Client: A tyrosine follows a pair of prolines near the tail of my target, a bacterial EndoU nuclease domain-containing protein from Pseudomonadaceae. I'm interested in a nanobody against the surface around it.

The target sequence: MASLFSPGRGAGSKPSESGAKTTGKDYVDILSPDAKQHILYGDKPGSGGHMWPGQPGKTVFPQSWSADKIVHEVGDIATSPSTKWYAQTGTGGIYTGKGDPAKWVAYEVRDGVRMRVVYQPATGKVITAFPDNAPIPPYKPIK

The starting nanobody: EVQLVESGGGVVQPGGSLRLSCVASRITVRNNAMAWYRQTPGNQRDWLATIFDEDDIEYADSVKGRFTVSRDNAKNTVYLQMNSLRPEDTALYYCRDISFDYWGQGTLVTVSS

Backbone model:
């Protein structure tokens, strides 16, 4: 099952509104194998790799969190209708003013872990997620 | 390997000025939201300012009017101009690409008489 996002001019499409569905524990519609690899294991030194024991200088999910747990929490945050999204790049559209795919961000607390999830509406995919306790800059909300 | 390298820190008198630089490699500062943070010993990091990809800038109230962020896309560099420095601005200053968990190693600013 493939959920097709149709990029709209000047408007974003939230995962919960686009017809994307949770597909069990692996969230195949919203989390690609590459995104899972990046989040869990990393793709090079200093890039991703947030599953215990993590990489130097990177935040790490608790040791008790399995790969399946991490994927579930990321997917659940991304697909939940209650998740508030904010414009990390651009001004709320699918693309930035420079024509690059926009990035949206959400923060949610799951089992005591404040998680940052980054979503790209142009592709309909999460691009990364990690534990993030750094103070949050003011972002513009996505409507 | 993404690298963010901060520089320009040093010792300055109260009321003085410094300009910090953050040189990025493997990421493009033009296309990303880039932020400055600082940290004093025994405290969590404080957010200071973010320059977004659309060139809009947000500042923390504690530095608004004294600090200015800018970006030089040709040099792939973000700057933090710090004026009217106070002893409480003494900290380790960090640059961050907030799209990912990428941080620099920090540059130390000491404001003392």
């Amino acid at each position: 099952m493939a959920s097709l996002f149709s990029p709209g001019r000047g408007a974003g499409s939230k995962p919960s509104e686009s017809g994307a569905k949770t597909t069990g524990k692996d969230y195949v519609d919203i989390l690609s194998p590459d995104a899972k690899q990046h989040i869990l294991y990393g793709d090079k030194p200093g890039s991703g790799g947030h599953m215990w024991p993590g990489q130097p200088g990177k935040t790490v999910f608790p040791q008790s969190w399995s790969a399946d747990k991490i994927v579930h929490e990321v997917g659940d945050i991304a697909t939940s209708p209650s998740t508030k999204w904010y414009a990390q790049t651009g001004t709320g559209g699918i693309y930035t003013g420079k024509g690059d795919p926009a990035k949206w961000v959400a923060y949610e607390v799951r089992d005591g872990v404040r998680m940052r999830v980054v979503y790209q509406p142009a592709t309909g995919k999460v691009i990364t997620a990690f534990p993030d306790n750094a103070p949050i800059p003011p972002y513009k909300p996505i409507k | 390997e993404v690298q963010l390298v901060e520089s320009g820190g040093g010792v300055v008198q109260p009321g003085g000025s410094l300009r910090l630089s953050c040189v990025a490699s493997r990421i493009t500062v033009r296309n990303n939201a880039m932020a400055w943070y600082r940290q004093t010993p025994g405290n969590q990091r404080d957010w200071l300012a973010t320059i977004f990809d659309e060139d809009d800038i947000e500042y923390a109230d504690s530095v608004k009017g004294r600090f200015t962020v800018s970006r030089d896309n040709a040099k792939n560099t973000v700057y933090l101009q710090m004026n009217s420095l106070r002893p409480e601005d003494t900290a380790l200053y960090y640059c961050r690409d907030i799209s990912f968990d990428y941080w620099g190693q920090g540059t130390l600013v000491t404001v003392s008489s």

Consultant: Every structure and every effect on binding here comes from computation, not experiment. Numbering runs sequentially along each chain, with no antibody scheme. Each trial edits the best design so far, the parent sequence.

Client: The first trial is Arg26Tyr/Asn31Asp/Glu58Ser/Phe100Tyr. Binder Arg26 lies against target Lys44, Asn31 grazes target Lys98, Glu58 rests on target Pro138, and Phe100 on target His38 and Thr128. Is predicted binding preserved?

Consultant: Yes, essentially preserved, and the parent sequence stays. Tyr26 loses contact, while Ser58 keeps it. Asp31 pairs with target Lys98 but approaches the like-charged target Asp100, and Tyr100 hydrogen-bonds to target Lys103. Gains and losses may cancel.

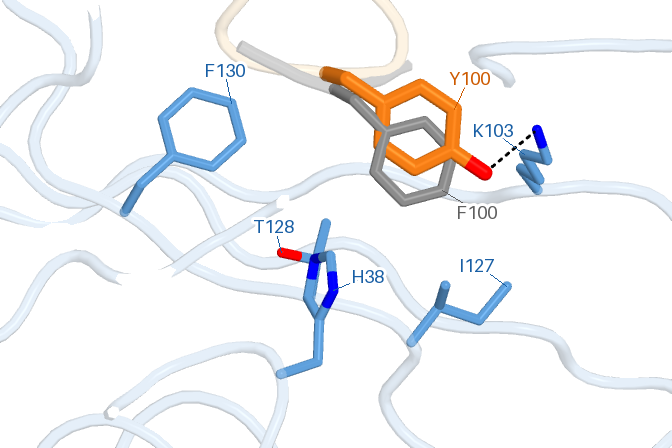
Phe100Tyr near target His38, Lys103 and Thr128, with the old side chain gray, the new one orange and target residues blue. Each close-up shows one of several predicted models, with close polar atoms joined by dashes; some don't hold up in repeat predictions, and the text doesn't count them.

Client: In CDR1, Arg30 leans on target Lys98 and bonds to it through the backbone. Can Arg30His out-bind the parent sequence?

Consultant: No, the prediction is a tie. Histidine keeps both contacts without the close positive charge, so that repulsion probably costs little. The edit isn't kept.

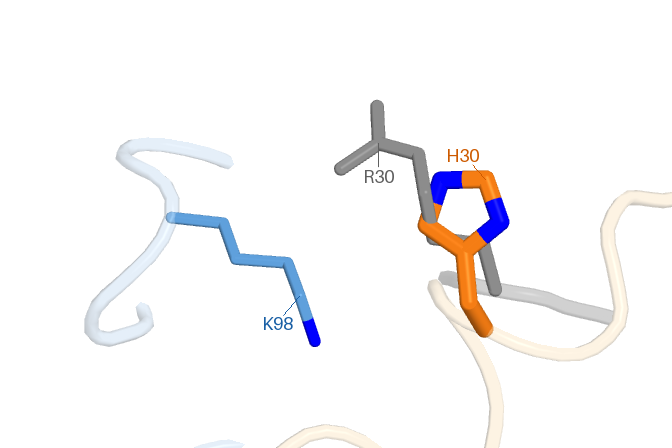
Arg30His beside target Lys98.

Client: In CDR2, Asp53 contacts target Thr89, Gly90 and Lys98, and Glu54 contacts target Gly90 and Gly97. Should Asp53His/Glu54His be considered a downgrade?

Consultant: Yes, a large predicted downgrade. No reliable binding arrangement emerges, so there are no new contacts to read. Both acids hydrogen-bond to the backbone of this lysine-bearing loop, and histidines may be poor substitutes.

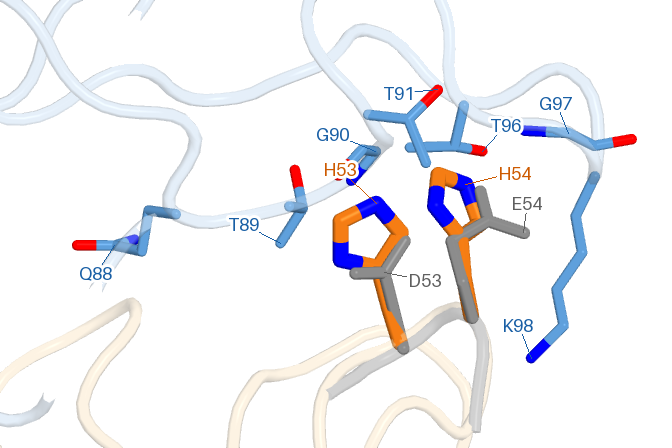
Asp53His/Glu54His laid onto the parent sequence's pose, near target Gly90, Gly97 and Lys98.

Client: Binder Phe52 sits against target Tyr139, and Tyr102 in CDR3 hydrogen-bonds to target Ser47. What's the verdict on Phe52His/Tyr102Met?

Consultant: Unfavorable: much weaker predicted binding. This variant can't be placed with confidence either. A smaller, polar ring may pack poorly on the target's tyrosine, but either edit could be responsible.

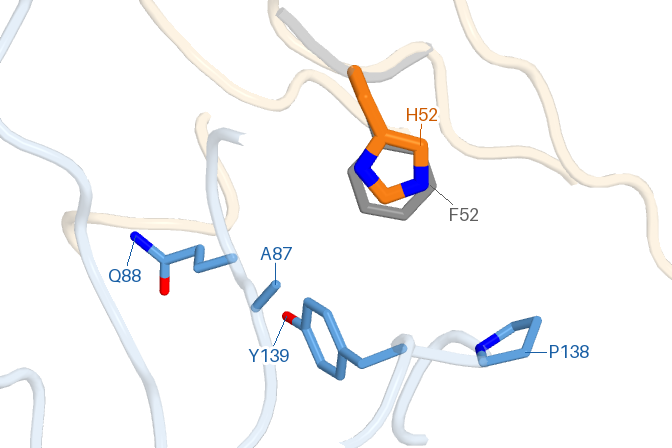
Phe52His laid onto the parent sequence's pose, near target Pro138 and Tyr139.

Client: Binder Thr28 has no stable partner, while Ser99 hydrogen-bonds to target Gln88 and Lys103. Is binding lost with Thr28Ile/Ser99Asn?

Consultant: Yes, predicted binding declines. Ile28 remains unengaged. Asn99 holds target Gln88 through its backbone, but target Lys103 loses its bonds to binder positions 99 and 32. Leaving that lysine unsatisfied may contribute.

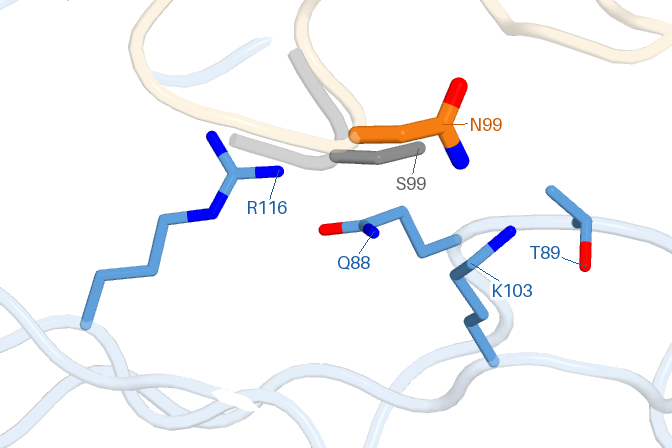
Ser99Asn near target Gln88 and Lys103.

Client: Asn32 in CDR1 hydrogen-bonds to target Lys103. Is binding preserved in the Asn32Asp variant?

Consultant: Preserved and improved, by prediction, so this becomes the parent sequence. Asp32 forms a salt bridge with target Lys103 and a hydrogen bond to target Gln88. Nearby, binder Arg30 pairs with target Asp100, and binder Asp53 with target Lys98. The likely advantage is a complementary charge in nearly the same shape.

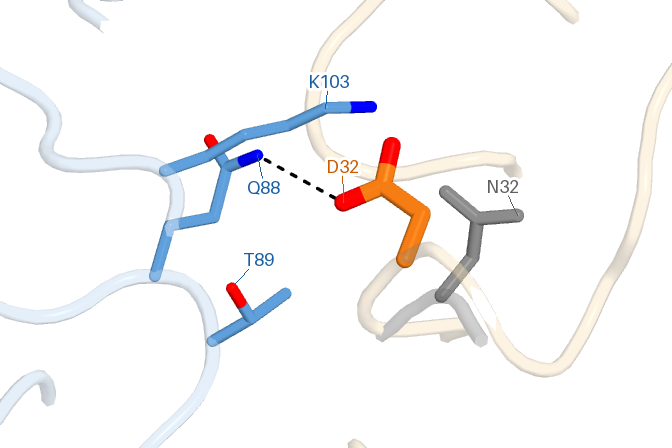
Asn32Asp near target Gln88, Thr89 and Lys103.

Client: Next is Arg30Gly/Asp32Gln/Thr50Ser/Arg96Thr. Binder Arg30, Asp32 and Arg96 pair with target Asp100, Lys103 and Asp132 respectively, and Thr50 skims target Pro137. Can this out-bind the parent sequence?

Consultant: No, it's predicted to fall far short. Gly30 makes a backbone bond to target Lys98, Gln32 hydrogen-bonds to target Lys103, Ser50 stays marginal and Thr96 disengages. The vanished salt bridges are a plausible cause, though their shares can't be separated.

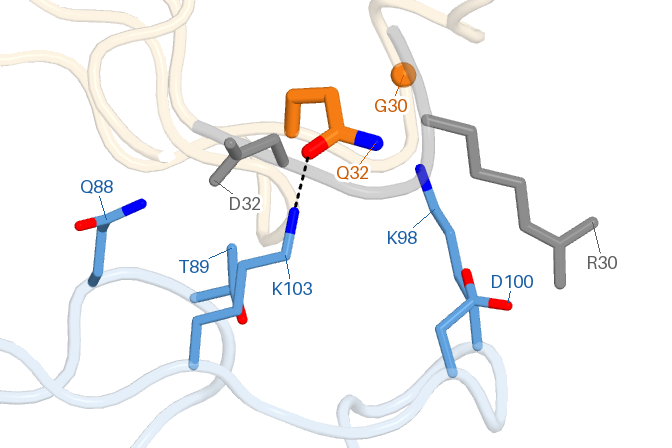
Arg30Gly/Asp32Gln near target Lys98, Asp100 and Lys103.

Client: Binder Met34 has no lasting target contact. In CDR3, Ile98 touches target Gln88, Arg116 and Tyr139; Phe100 touches target His38, Ile127 and Thr128; and Asp101 touches target His50, Lys58, Thr59 and Phe130. Is Met34Pro/Ile98Gly/Phe100Ile/Asp101Ser a downgrade?

Consultant: No, a predicted upgrade, and all four edits carry forward. Gly98 keeps the backbone bond to target Arg116, Ser101 holds target Thr59 and Phe130, Ile100 hardly reaches the target, and Pro34 stays clear. Elsewhere, binder Phe52 gains a backbone bond with target Gly90 and contact with Pro138, and framework Arg45 meets target Pro135. Smaller CDR3 side chains may let the nanobody settle better, but no single edit can take the credit.

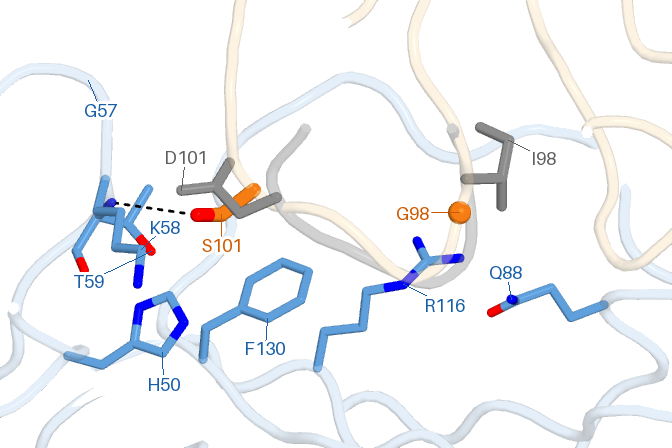
Ile98Gly/Asp101Ser near target Thr59, Gln88, Arg116 and Phe130.

Client: Gly98 has that backbone bond, and binder Tyr102 now rests on target Gly57 and Lys58. What's the verdict on Gly98Gln/Tyr102Ala?

Consultant: Indifferent: no real predicted change, so neither is kept. Gln98 retains the bond and reaches target Gln88 and Tyr139, while Ala102 only brushes target Gly57. These changes may offset each other.

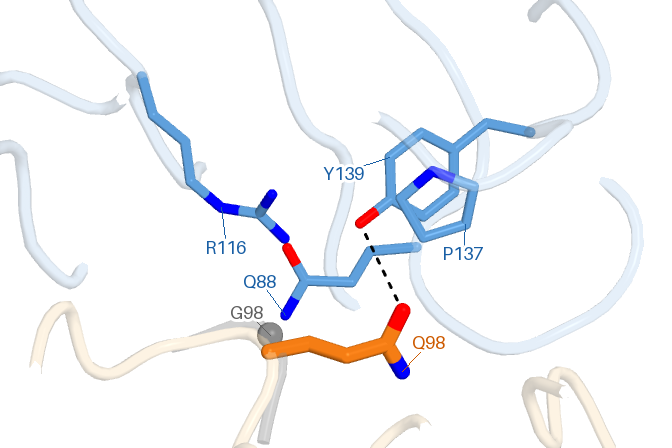
Gly98Gln near target Gln88, Arg116 and Tyr139.

Client: Asp56 in CDR2 pairs with target Lys140, and Tyr102 still lies on target Gly57 and Lys58. Is binding lost with Asp56Glu/Tyr102Ser?

Consultant: No, the prediction is a gain, and this is the new parent sequence. Glu56 keeps the salt bridge and adds contact with target Thr91, while Ser102 stays on target Gly57. Glutamate's extra reach may help, though the edits aren't separated.

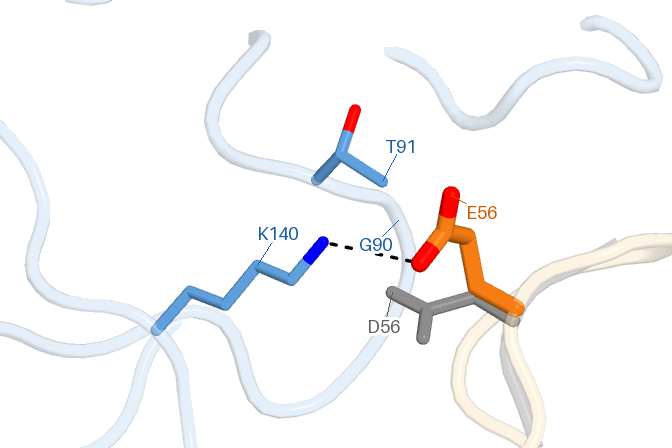
Asp56Glu near target Thr91 and Lys140.

Client: Binder Arg26 grazes target Lys44, Asp53 bonds to the backbone of target Gly97, Glu54 pairs with target Lys98, and Ser101 bonds to target Thr59. Is binding preserved in Arg26Met/Asp53Ser/Glu54Ile/Ser101His?

Consultant: No, predicted binding is greatly reduced. Met26 sits free, Ser53 loses the hydrogen bond, and Ile54 touches the lysine without pairing charges. His101 leaves target Thr59 for His50 and Lys58. Losing the CDR2 acids may hurt again, as may the bulk at binder position 101.

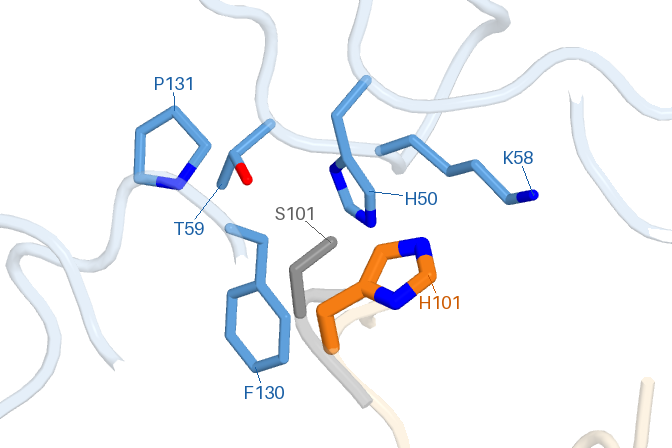
Ser101His near target His50, Lys58, Thr59 and Phe130.

Client: Binder Ile100 only skims target Phe130. Can Ile100Met out-bind the parent sequence?

Consultant: No, it ties in the prediction and isn't adopted. Methionine's contact is just as faint, suggesting this side chain now contributes little.

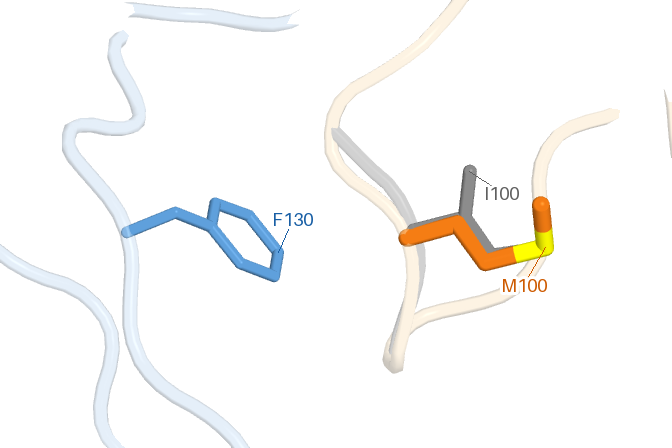
Ile100Met beside target Phe130.

Client: Binder Arg30 pairs with target Asp100, Phe52 lies on target Pro138 and Tyr139, Ser101 on target Thr59 and Phe130, and Ser102 on target Gly57. Should Arg30Ala/Phe52Tyr/Ser101Tyr/Ser102Gln count as a downgrade?

Consultant: Yes, a predicted downgrade. Ala30 gives up the salt bridge, Tyr101 trades target Thr59 for His50 and Lys58, and Gln102 barely engages. Tyr52 adds a hydrogen bond to the backbone of target Pro138, but the losses apparently outweigh it.

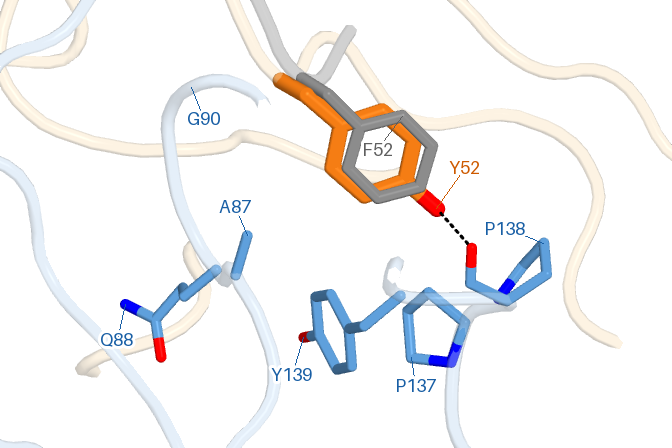
Phe52Tyr near target Gly90, Pro138 and Tyr139.

Client: Binder Phe52 and Asp53 both meet target Gly90, Gly98 bonds to target Arg116, and Ser101 to target Thr59. What's the verdict on Phe52Asn/Asp53Lys/Gly98Arg/Ser101Ala?

Consultant: Unfavorable: far weaker predicted binding, with the nanobody in a different pose. Asn52 loses the aromatic packing, Lys53 approaches target Lys103, and Ala101 meets target Gly57 and Thr59. Arg98 pairs with target Asp132 but crowds target Arg114 and Arg116. Adding positive charges beside existing ones probably contributes.

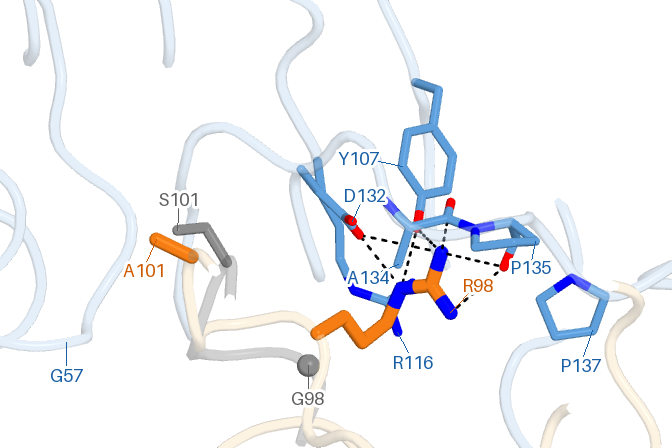
Gly98Arg/Ser101Ala near target Gly57, Arg116 and Asp132, with the old binder laid onto the new pose.

Client: Binder Ser101 bonds to the backbone of target Thr59 and touches target Phe130. Is binding lost with Ser101Lys alone?

Consultant: Yes, predicted binding declines sharply. Lysine reaches target His38, His50 and Phe130 but abandons Thr59, and binder Asp32 and Arg45 also lose contacts. A long, positive side chain seems to unsettle the wider interface, despite finding new partners.

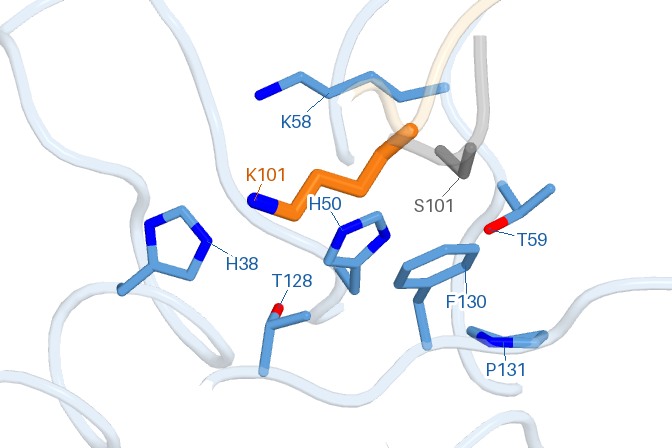
Ser101Lys near target His38, His50, Thr59 and Phe130.

Client: Binder Asn31 touches target Asp100, Thr50 grazes target Pro137, and Asp32 and Arg96 pair with target Lys103 and Asp132. Is binding preserved in Asn31Val/Asp32Asn/Thr50Ser/Arg96Tyr?

Consultant: No, it's predicted to be much reduced. None of the new residues makes firm contact, and binder Ser101 slips off target Thr59. The missing salt bridges are the likely cause, consistent with aspartate's earlier advantage over asparagine.

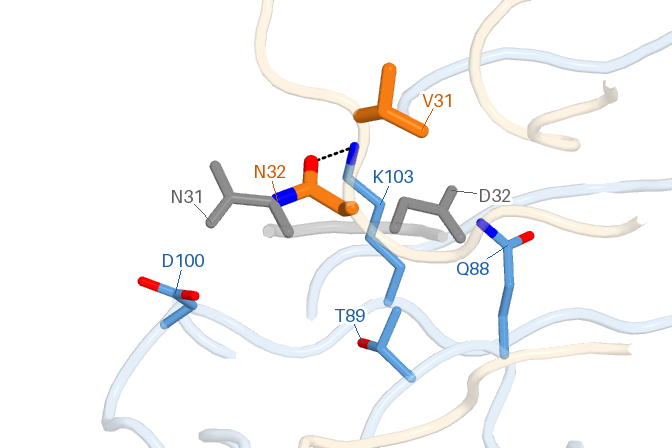
Asn31Val/Asp32Asn near target Gln88, Asp100 and Lys103.

Client: Binder Arg26 only brushes target Lys44. Can Arg26Ser out-bind the parent sequence?

Consultant: No, it's a predicted tie, and arginine stays. Ser26 has no stable partner, and a new salt bridge from binder Glu1 to target Lys58 brings no evident benefit. Position 26 looks peripheral.

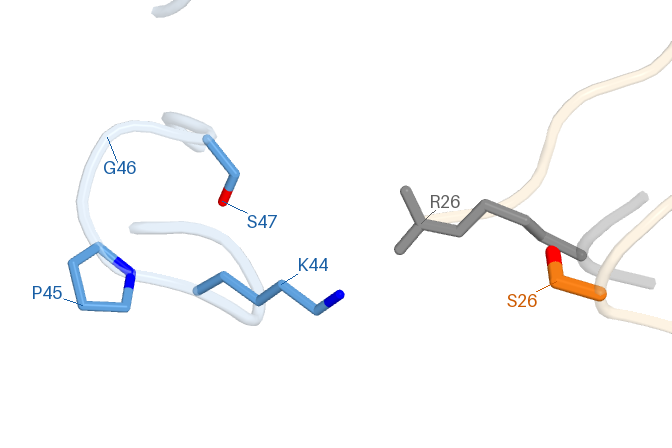
Arg26Ser near target Lys44, Pro45 and Ser47.

Client: Binder Phe52 rests on target Pro138 and Tyr139, its backbone bonded to target Gly90. Is Phe52Tyr alone a downgrade?

Consultant: No, essentially a lateral move in the prediction, so phenylalanine stays. Tyrosine keeps target Gly90 and Tyr139, and exchanges packing on Pro138 for a hydrogen bond to its backbone. Either ring seems to serve, which suggests the earlier decline involving Phe52Tyr comes from its companion edits.

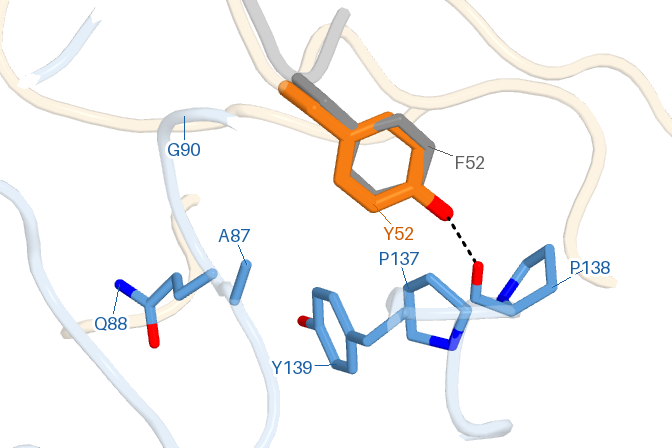
Phe52Tyr alone, near target Gly90, Pro138 and Tyr139.

Client: Which design comes out best overall?

Consultant: The one carrying Asn32Asp/Met34Pro/Asp56Glu/Ile98Gly/Phe100Ile/Asp101Ser/Tyr102Ser. It's predicted to bind far better than the start, with a confidently modelled interface.

Its sequence: EVQLVESGGGVVQPGGSLRLSCVASRITVRNDAPAWYRQTPGNQRDWLATIFDEDEIEYADSVKGRFTVSRDNAKNTVYLQMNSLRPEDTALYYCRDGSISSWGQGTLVTVSS

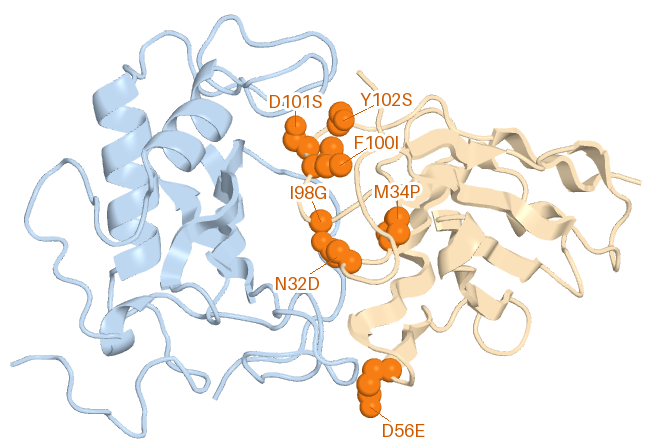
The whole final complex, with the target pale blue, the binder pale orange and side chains that differ from the start as orange spheres.

Client: What does this target want from a binder?

Consultant: The predictions favor acids facing its lysines: binder Asp32 at target Lys103, Glu54 at Lys98 with Asp53 alongside, and Glu56 at Lys140. Asp32 has the clearest support, since it helps as a lone edit. They also favor keeping binder Arg30 and Arg96 opposite target Asp100 and Asp132, though that evidence comes from combined edits.

For packing, they favor phenylalanine or tyrosine at binder position 52 against target Tyr139. Framework Tyr37, Arg45, Trp47 and Trp103 cover the target's proline-rich stretch from Ala134 to Pro138, but no edit tests them. In CDR3, they favor a small polar residue at 101, with serine bonding to the backbone of target Thr59, and Ser99 beside target Gln88. Binder positions 26, 100 and 102 look more tolerant.

They disfavor lysine at binder position 101, and probably other bulky residues there, along with stripping the CDR2 acids, neutralizing Asp32, or adding positive charge beside the target's lysines and arginines.